Side-chain swaps in an antibody Fv against an HTH HARE-type domain

The target, an HTH HARE-type domain-containing protein from the Terrabacteria group, poses a problem of mixed chemistry. Its small, largely acidic surface places charged side chains right beside hydrophobic ones, so a binder that covers the nonpolar patches also has to displace water from around the charges. The binder here is an antibody Fv, with residues numbered sequentially along each chain. All structures and outcomes below are computed predictions about the interface, and none is measured.

Target sequence: MTVDDWVLEAVQLAGANGATVRDVQRRIDERHYEELAIDTIEASLATLLISERVTEQDGRWTFVRKTTKEDALKRLFGDA

Starting design: VH: EVTLKESGPALVKPTQTLTLTCTFSGFSIATDDFTYGWIRQPPGKALEWLANIRFDDKKWYNPSLKNRLTISKDTSKNQVVLTMTNMDPVDTATYYCARGTIFGLSVWGQGTMVTVSS VL: DIQMTQSPSSLSASVGDRVTITCLASEDIIRLLAWYQQKPGKAPKLLIYAASKLQSGVPSRFSGSGSGTDYTLTISSLQPEDFATYYCQQSWSYLRTFGGGTKVEIK

This is the structural model for those sequences.
């Protein structure tokens, strides 16, 4: 797993309330037994935001779940 | 509600040291994971970044001013402090403090005008 | 040092006009670019971050685009409250360099 995979996992586990940078660091340390540097986590969050895997508001990052074409069709037309 | 307020002298004589304080309300700089910065703007001119301090106390300075600037946090007073030595009339500007992340500065103070003259 | 070249330095426009402002970085800043609006006597206000992300509370007529070294702020239909000076800023380098500003004036 890459650093981006660990960071994304930590953000996803934080749920709708989101994670701060230190929350991400703590969750990675708890799960993977490694204290990543803050610079590393921030660089990863930038990459993930640019690739639309996370979003940020007021210093908190949340996981972005993309609507699939199938999900959009269900919303418009219902189950067939 | 998050607010930032700059305070310090409006008038400074050449060669004196300027100390500016940014006081934060509505959040705690001890526990929040933001970066805090100082930016100045001479009258009628562009914004110029001065210094940043991150929540983990890592500091960055504008290299053209590095030997004149010191940034610090006082978490007991919920303040960020900028010190600038050897002031000169060209340093006359409005000085802003701001809070943000690696993406940008989302909250700004109102700014404080500092005039450097004899 | 990453230098940010903003153009034009000023422009005149009418309410309802589409306005485009450009910002060129001296090297690839991987979309770590912010746009700020500043009105006279006021602090700057963040409009756009990460090249294209709209800050909360910013009207949808503002949009940002670009990648690599070339970035653009667009105002789709200029409103009276949009007459201001606009600054880009890169955050890829620790220097946090600002562009020189673009003043948008009423025609």
């Amino acid at each position: 797993m890459t650093v981006d995979d660990w960071v994304l996992e930590a953000v996803q586990l934080a749920g709708a309330n989101g994670a701060t940078v230190r929350d991400v660091q703590r969750r990675i340390d708890e799960r993977h037994y490694e204290e990543l540097a803050i610079d590393t986590i921030e660089a990863s969050l930038a990459t993930l935001l640019i690739s639309e895997r996370v979003t940020e508001q007021d210093g908190r990052w949340t996981f972005v779940r993309k609507t699939t074409k199938e999900d959009a069709l269900k919303r418009l037309f219902g189950d067939a | 509600e998050v607010t930032l307020k700059e305070s310090g002298p409006a008038l400074v004589k050449p060669t004196q040291t300027l100390t500016l304080t940014c006081t934060f309300s509505g959040f705690s700089i001890a526990t929040d994971d933001f970066t805090y910065g100082w930016i100045r703007q001479p009258p009628g001119k562009a914004l110029e970044w001065l210094a940043n301090i991150r929540f983990d106390d890592k500091k960055w300075y504008n290299p053209s001013l590095k030997n004149r600037l010191t940034i610090s946090k006082d978490t007991s007073k919920n303040q960020v402090v900028l010190t600038m030595t050897n002031m000169d009339p060209v340093d006359t500007a409005t000085y802003y403090c701001a809070r943000g992340t690696i993406f940008g500065l989302s909250v700004w103070g109102q700014g404080t005008m500092v005039t450097v003259s004899s | 040092d990453i230098q940010m070249t903003q153009s034009p330095s000023s422009l005149s426009a009418s309410v309802g006009d589409r306005v485009t402002i450009t910002c060129l970085a001296s090297e690839d800043i991987i979309r770590l670019l912010a746009w700020y609006q500043q009105k006279p006597g006021k602090a700057p206000k963040l409009l756009i971050y990460a090249a294209s992300k709209l800050q909360s509370g910013v009207p949808s007529r503002f949009s940002g685009s670009g990648s690599g070294t070339d970035y653009t702020l667009t105002i789709s239909s200029l409103q009276p409250e949009d007459f201001a000076t606009y600054y880009c800023q890169q955050s890829w380098s620790y220097l946090r360099t600002f562009g020189g500003g673009t003043k948008v004036e009423i025609k």

The first variant swaps VH aspartate 33 to glutamate and VH phenylalanine 55 to aspartate. Computed against the start, which is the initial working design, the pair is strongly negative for binding. VH Asp33 hydrogen bonds to target Thr20 and the backbone of Val21 and Arg22, and forms a salt bridge with Arg22. VH Phe55 rests against target Val21, Arg22 and Ile38. The variant cannot be placed reliably, and either the longer acid or the loss of the ring could be responsible.

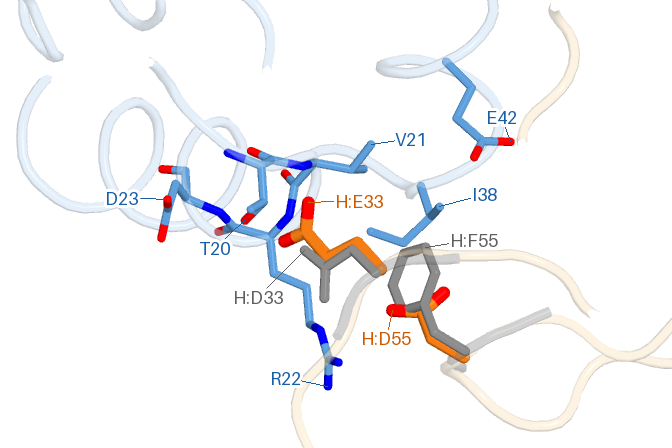
VH aspartate 33 to glutamate and phenylalanine 55 to aspartate, overlaid on the earlier pose near target Thr20, Arg22 and Ile38, with old side chains gray, new ones orange and target residues blue. In every panel, a dashed line is a polar contact in that particular model; the text goes by what most predictions agree on, which may be fewer bonds.

With VL isoleucine 30 changed to lysine, predicted affinity rises sharply, and this becomes the working design. Both side chains only graze target Ile50. Elsewhere, VL Tyr94 gains a hydrogen bond to target Glu42, while VL Leu32 slips off Ile50. The local contacts do not explain so large a gain, though added positive charge may suit an acidic target.

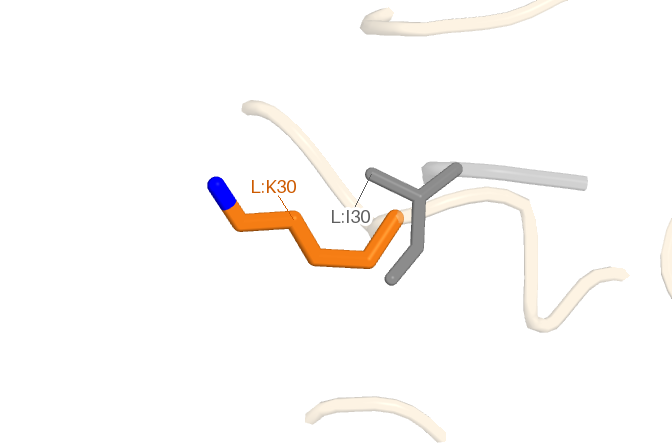
VL isoleucine 30 to lysine, with no target residue near enough to be drawn.

Under the swap of VH arginine 54 to glutamine, interaction with the target is expected to be strongly disfavoured. The arginine lies against target Ile38 and forms salt bridges with Asp39 and Glu42. Glutamine is shorter and neutral, and the variant has no dependable binding geometry, probably because those acids lose a charged partner.

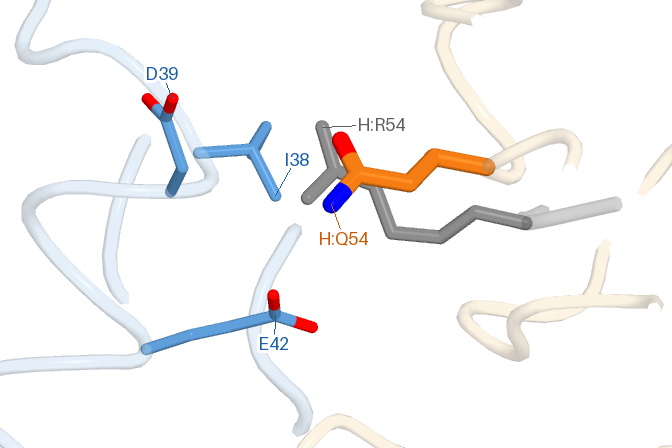
VH arginine 54 to glutamine beside target Ile38, Asp39 and Glu42.

If VL arginine 31 to isoleucine and VL tyrosine 94 to arginine are built in, the Fv is predicted to be a looser partner. VL Ile31 keeps the contact with target Ile50. VL Arg94 replaces the tyrosine's hydrogen bond with salt bridges to target Asp39 and Glu42 and a bond to the Asp39 backbone, while VL Lys53 leaves target Leu49. The new charge may be redundant, since VH Arg54 and Lys58 already serve that acidic patch.

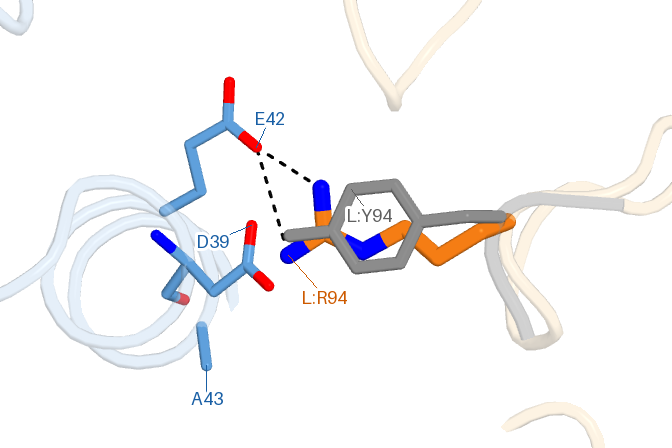
VL tyrosine 94 to arginine near target Asp39, Glu42 and Ala43.

Computed against the working design, VH arginine 99 to asparagine is negative for binding. The arginine just reaches target Asp58, whereas asparagine makes no lasting contact. VL Leu32 regains target Ile50, but that does not compensate. Even a loosely placed positive charge seems useful near Asp58.

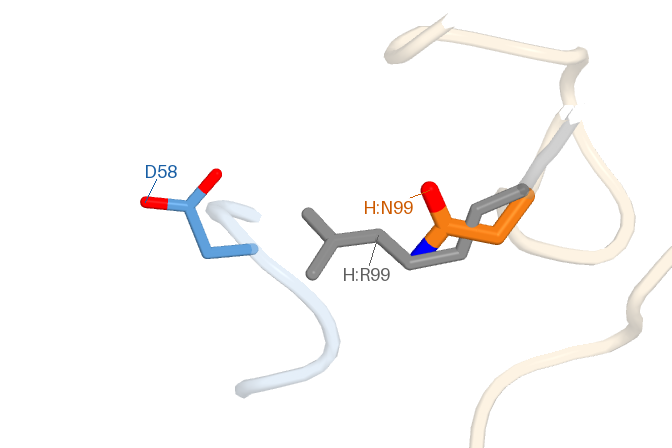
VH arginine 99 to asparagine near target Asp58.

With VH arginine 54 to tyrosine and VL tyrosine 94 to arginine introduced together, modelled affinity falls steeply. VH Arg54 pairs with target Asp39 and Glu42 in the working design, and VL Tyr94 bonds to Glu42, but the variant yields no trustworthy pose. An arginine supplied from VL apparently cannot stand in for the one on VH, at least with tyrosine in its place.

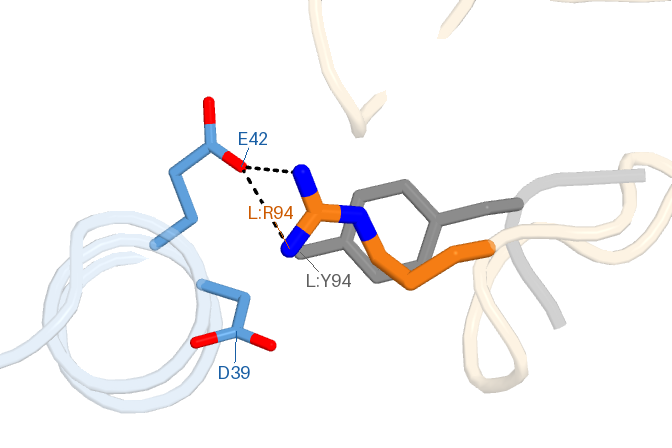
VL tyrosine 94 to arginine beside target Asp39 and Glu42.

In the variant combining VH phenylalanine 103 to glutamate with VL lysine 30 to valine, binding is predicted to be heavily disfavoured. VH Phe103 covers target Ala46, Leu49 and Trp61, and VL Lys30 sits at the edge of target Ile50. The new complex is too uncertain for its contacts to be read. A carboxylate on a nonpolar patch is a likely cost, but the favourable lysine is removed too.

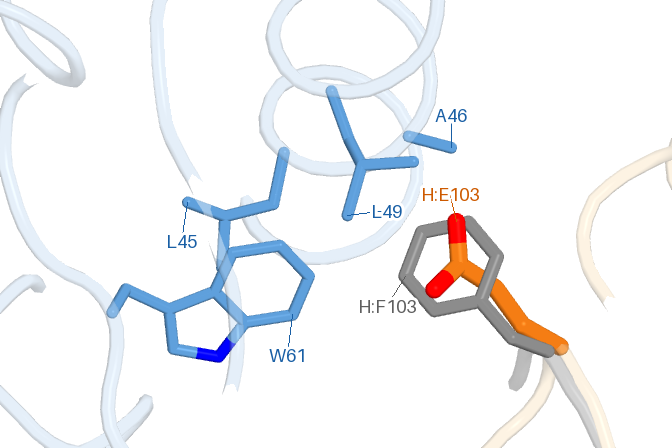
VH phenylalanine 103 to glutamate, overlaid on the earlier pose near target Ala46, Leu49 and Trp61.

If VH phenylalanine 34 goes to arginine and VL tyrosine 49 to tryptophan, the target is expected to find the Fv a much looser partner. VH Phe34 lies across target Asp58 and Gly59. Arginine stays against Asp58 and bonds to its backbone, but leaves Gly59 and forms no salt bridge. VH Asp33 also loses its bond to the target Val21 backbone. The tryptophan, in the VL framework, meets target Leu49 and Glu56 more fully than tyrosine does, so closer packing at one spot is no guarantee of an overall gain.

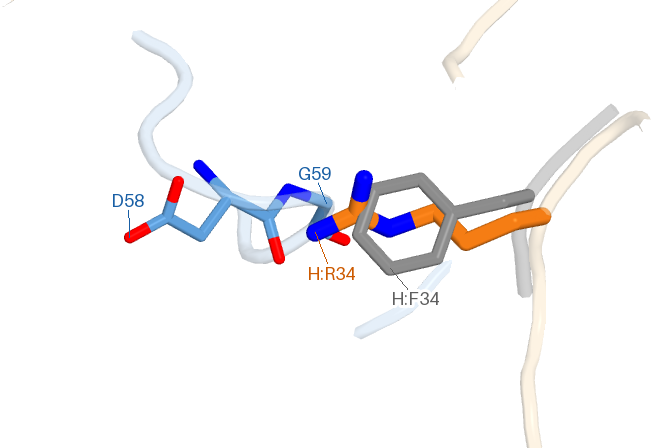
VH phenylalanine 34 to arginine at target Asp58 and Gly59.

Swapping VL arginine 31 to glutamine and VL leucine 95 to proline computes as positive for binding, and both swaps join the working design. Glutamine leans on target Ile50 as arginine does, neither residue at VL 95 holds a target contact, and VL Tyr94 loses its bond to target Glu42. These contacts do not account for the gain. Proline may stiffen its loop, but neither swap is tested alone.

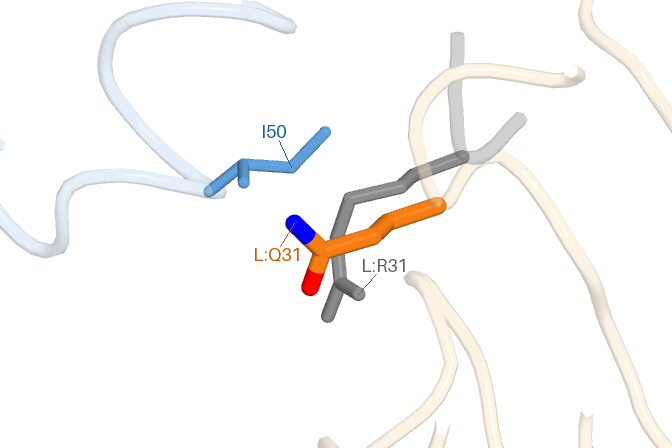
VL arginine 31 to glutamine beside target Ile50.

With VH aspartate 32 to serine and VH phenylalanine 103 to isoleucine in place, predicted affinity rises, and both are carried forward. VH Asp32 by now only brushes target Arg22, whereas serine hydrogen bonds to it through the binder's backbone. VH Ile103 keeps target Leu49 and trades Ala46 and Trp61 for Glu56, and VH Arg99 gains a salt bridge to target Asp58. That bridge, or shedding a negative charge, may contribute.

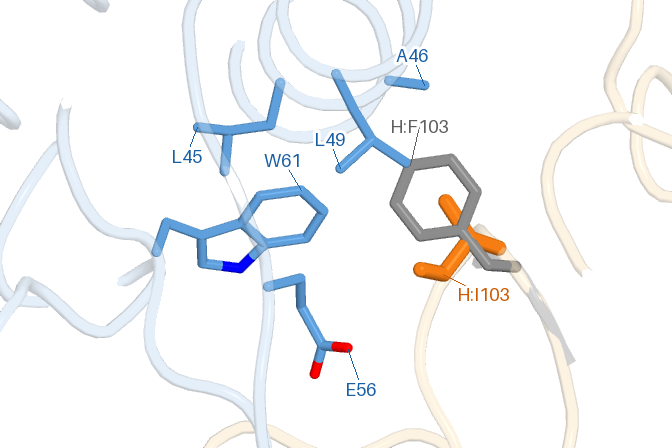
VH phenylalanine 103 to isoleucine among target Ala46, Leu49, Glu56 and Trp61.

Under VH alanine 30 to serine plus VH isoleucine 103 to phenylalanine, the modelled interaction is disfavoured. Either residue at VH 30 scarcely meets target Arg22, and the restored ring leaves target Glu56 to cover Ala46, Leu49 and Trp61 again. Together with the previous variant, this suggests that isoleucine suits the position better than phenylalanine, although each comparison includes a second swap.

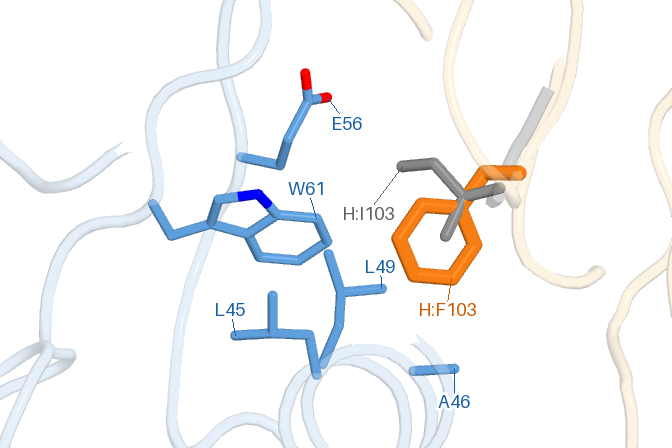
VH isoleucine 103 to phenylalanine among target Ala46, Leu49, Glu56 and Trp61.

If VH aspartate 56 to isoleucine and VL lysine 30 to leucine are engineered in, the prediction is a far looser partner. VH Ile56 settles onto target Ile38, which the aspartate hardly reaches, and VH Arg54 loses its own packing there. VL Leu30 stays as marginal to target Ile50 as lysine is. Crowding of the arginine and loss of the lysine's charge are both plausible causes.

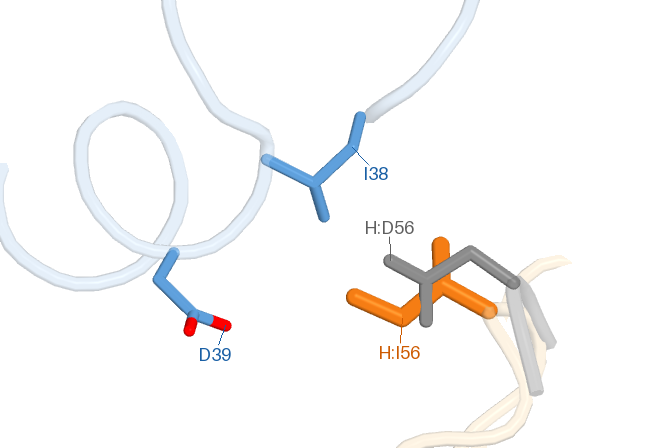
VH aspartate 56 to isoleucine near target Ile38 and Asp39.

Computed against the working design, VH isoleucine 103 to methionine is about flat for binding, so isoleucine stays. Methionine gives up target Glu56 and lies on Ala46, Leu49 and Trp61. Phenylalanine touches the same residues, so any preference here may reflect the fit of an aliphatic chain more than which neighbours it reaches.

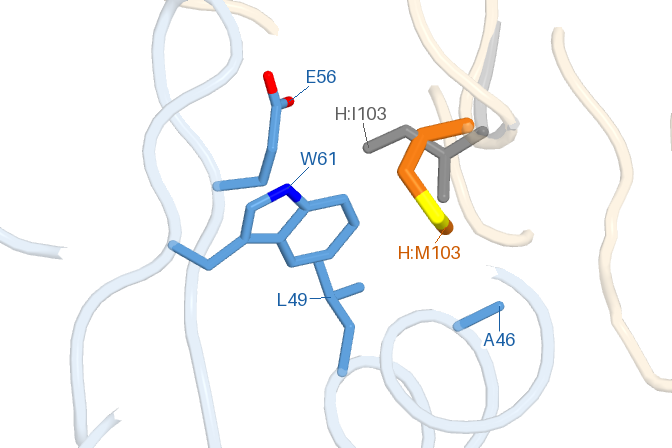
VH isoleucine 103 to methionine among target Ala46, Leu49, Glu56 and Trp61.

With VH phenylalanine 55 changed to lysine, expected affinity drops sharply. The ring's packing against target Val21, Arg22 and Ile38 gives way to a positive charge close to Arg22, and VH Ser32 loses its backbone bond to that arginine. Lost nonpolar cover and charge repulsion probably act together. The target's overall acidity is a poor guide at this basic spot.

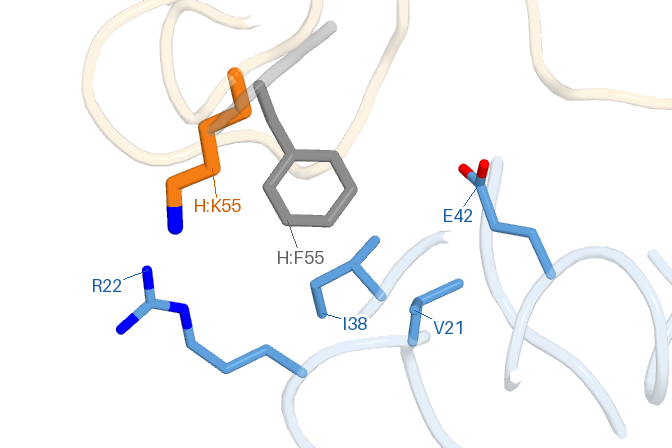
VH phenylalanine 55 to lysine near target Val21, Arg22 and Ile38.

Under VH aspartate 33 to tryptophan and VH phenylalanine 34 to histidine, binding is predicted to be strongly disfavoured. Tryptophan still touches target Thr20 and Arg22 but makes none of the aspartate's hydrogen bonds or its salt bridge. Histidine bonds to the target Asp58 backbone and leaves Gly59. VH Ser32 also loses its bond to target Arg22, and VH Ile102 comes off target Ala46. Bulk seems a poor substitute for the polar network, though the histidine may share the cost.

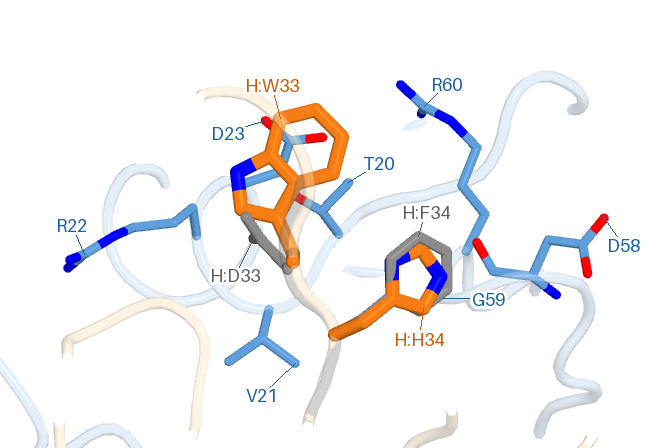
VH aspartate 33 to tryptophan and phenylalanine 34 to histidine near target Thr20, Arg22, Asp58 and Gly59.

If VH threonine 101 is swapped to valine, the Fv is modelled as an essentially unchanged partner, and threonine is kept. Threonine skims target Glu56, Gly59 and Trp61. Valine sits more firmly on Glu56 and Trp61, but VH Ile103 loses Glu56, so the packing may simply be redistributed.

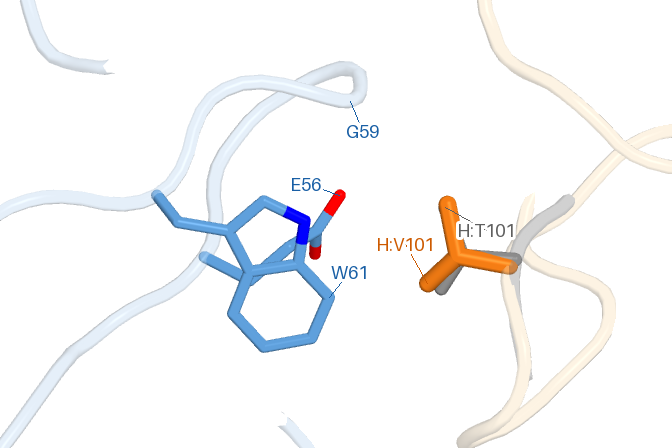
VH threonine 101 to valine beside target Glu56, Gly59 and Trp61.

The pairing of VH serine 32 to glutamate with VL leucine 32 to valine computes as roughly flat for binding and is not adopted. VH Glu32 lacks the backbone bond to target Arg22, and the shorter VL Val32 withdraws from target Ala46 and Ile50. VH Ile103 shifts from target Leu49 to Ala46, and VL Trp92 picks up target Ala43, which may offset the losses.

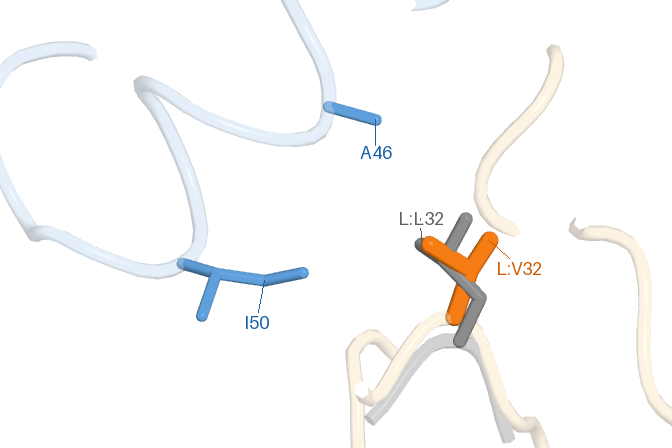
VL leucine 32 to valine near target Ala46 and Ile50.

With VH serine 32 changed to glycine, predicted affinity holds about steady, and serine remains. The backbone hydrogen bond to target Arg22 fades to a slight touch, which suggests that this bond contributes little by itself.

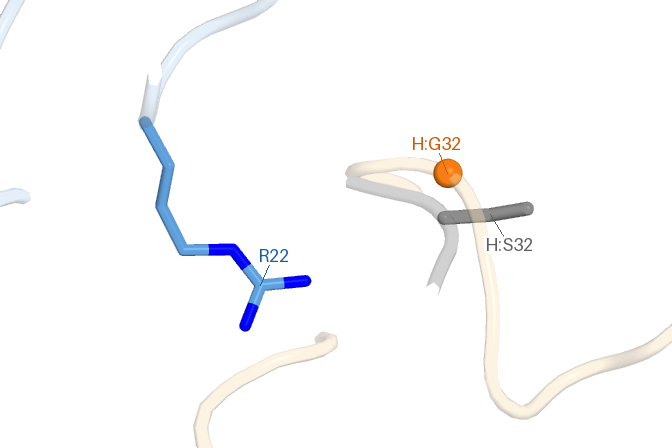
VH serine 32 to glycine beside target Arg22.

The best design overall carries VH aspartate 32 to serine and phenylalanine 103 to isoleucine, together with VL isoleucine 30 to lysine, arginine 31 to glutamine and leucine 95 to proline. It is predicted to bind far better than the start, and its interface is modelled with confidence.

Final design: VH: EVTLKESGPALVKPTQTLTLTCTFSGFSIATSDFTYGWIRQPPGKALEWLANIRFDDKKWYNPSLKNRLTISKDTSKNQVVLTMTNMDPVDTATYYCARGTIIGLSVWGQGTMVTVSS VL: DIQMTQSPSSLSASVGDRVTITCLASEDIKQLLAWYQQKPGKAPKLLIYAASKLQSGVPSRFSGSGSGTDYTLTISSLQPEDFATYYCQQSWSYPRTFGGGTKVEIK

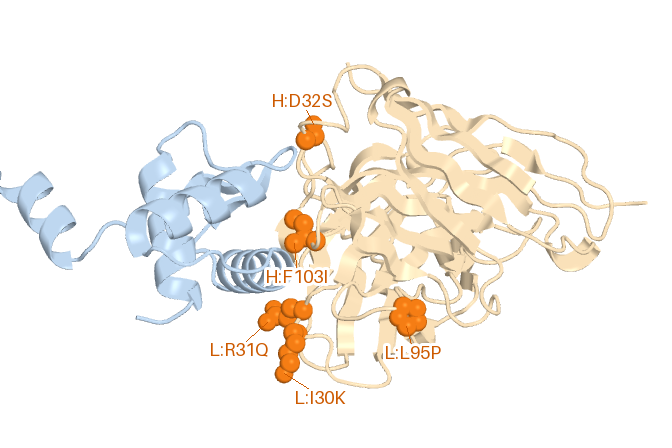
The whole final complex, with the target pale blue, the binder pale orange and the side chains that differ from the start as orange spheres.

The predictions favour a binder that matches this target's charges locally. That means a short acid at VH 33 for target Thr20, Val21 and Arg22, arginine at VH 54 for target Asp39 and Glu42 with VH Lys58 alongside, and arginine at VH 99 for target Asp58. Lysine is favoured at VL 30 despite making little direct contact. The evidence is cleanest at VH 54, VH 55, VH 99 and VL 30, where single swaps change the outcome.

Between the charges, the predictions favour nonpolar cover: phenylalanine at VH 55 over target Val21, Arg22 and Ile38, probably phenylalanine at VH 34 over target Asp58 and Gly59, and isoleucine or methionine at VH 103 against target Leu49. VH Ile102 and VL Leu32 complete the packing around target Ala46. VL Gln31 and Pro95 are supported as a pair, while VH 32 and VH 101 leave some room for variation. The changes to avoid are a charged residue at VH 55, an acid at VH 103, and any trade of the VH Asp33 or Arg54 interactions for extra bulk or a charge placed elsewhere.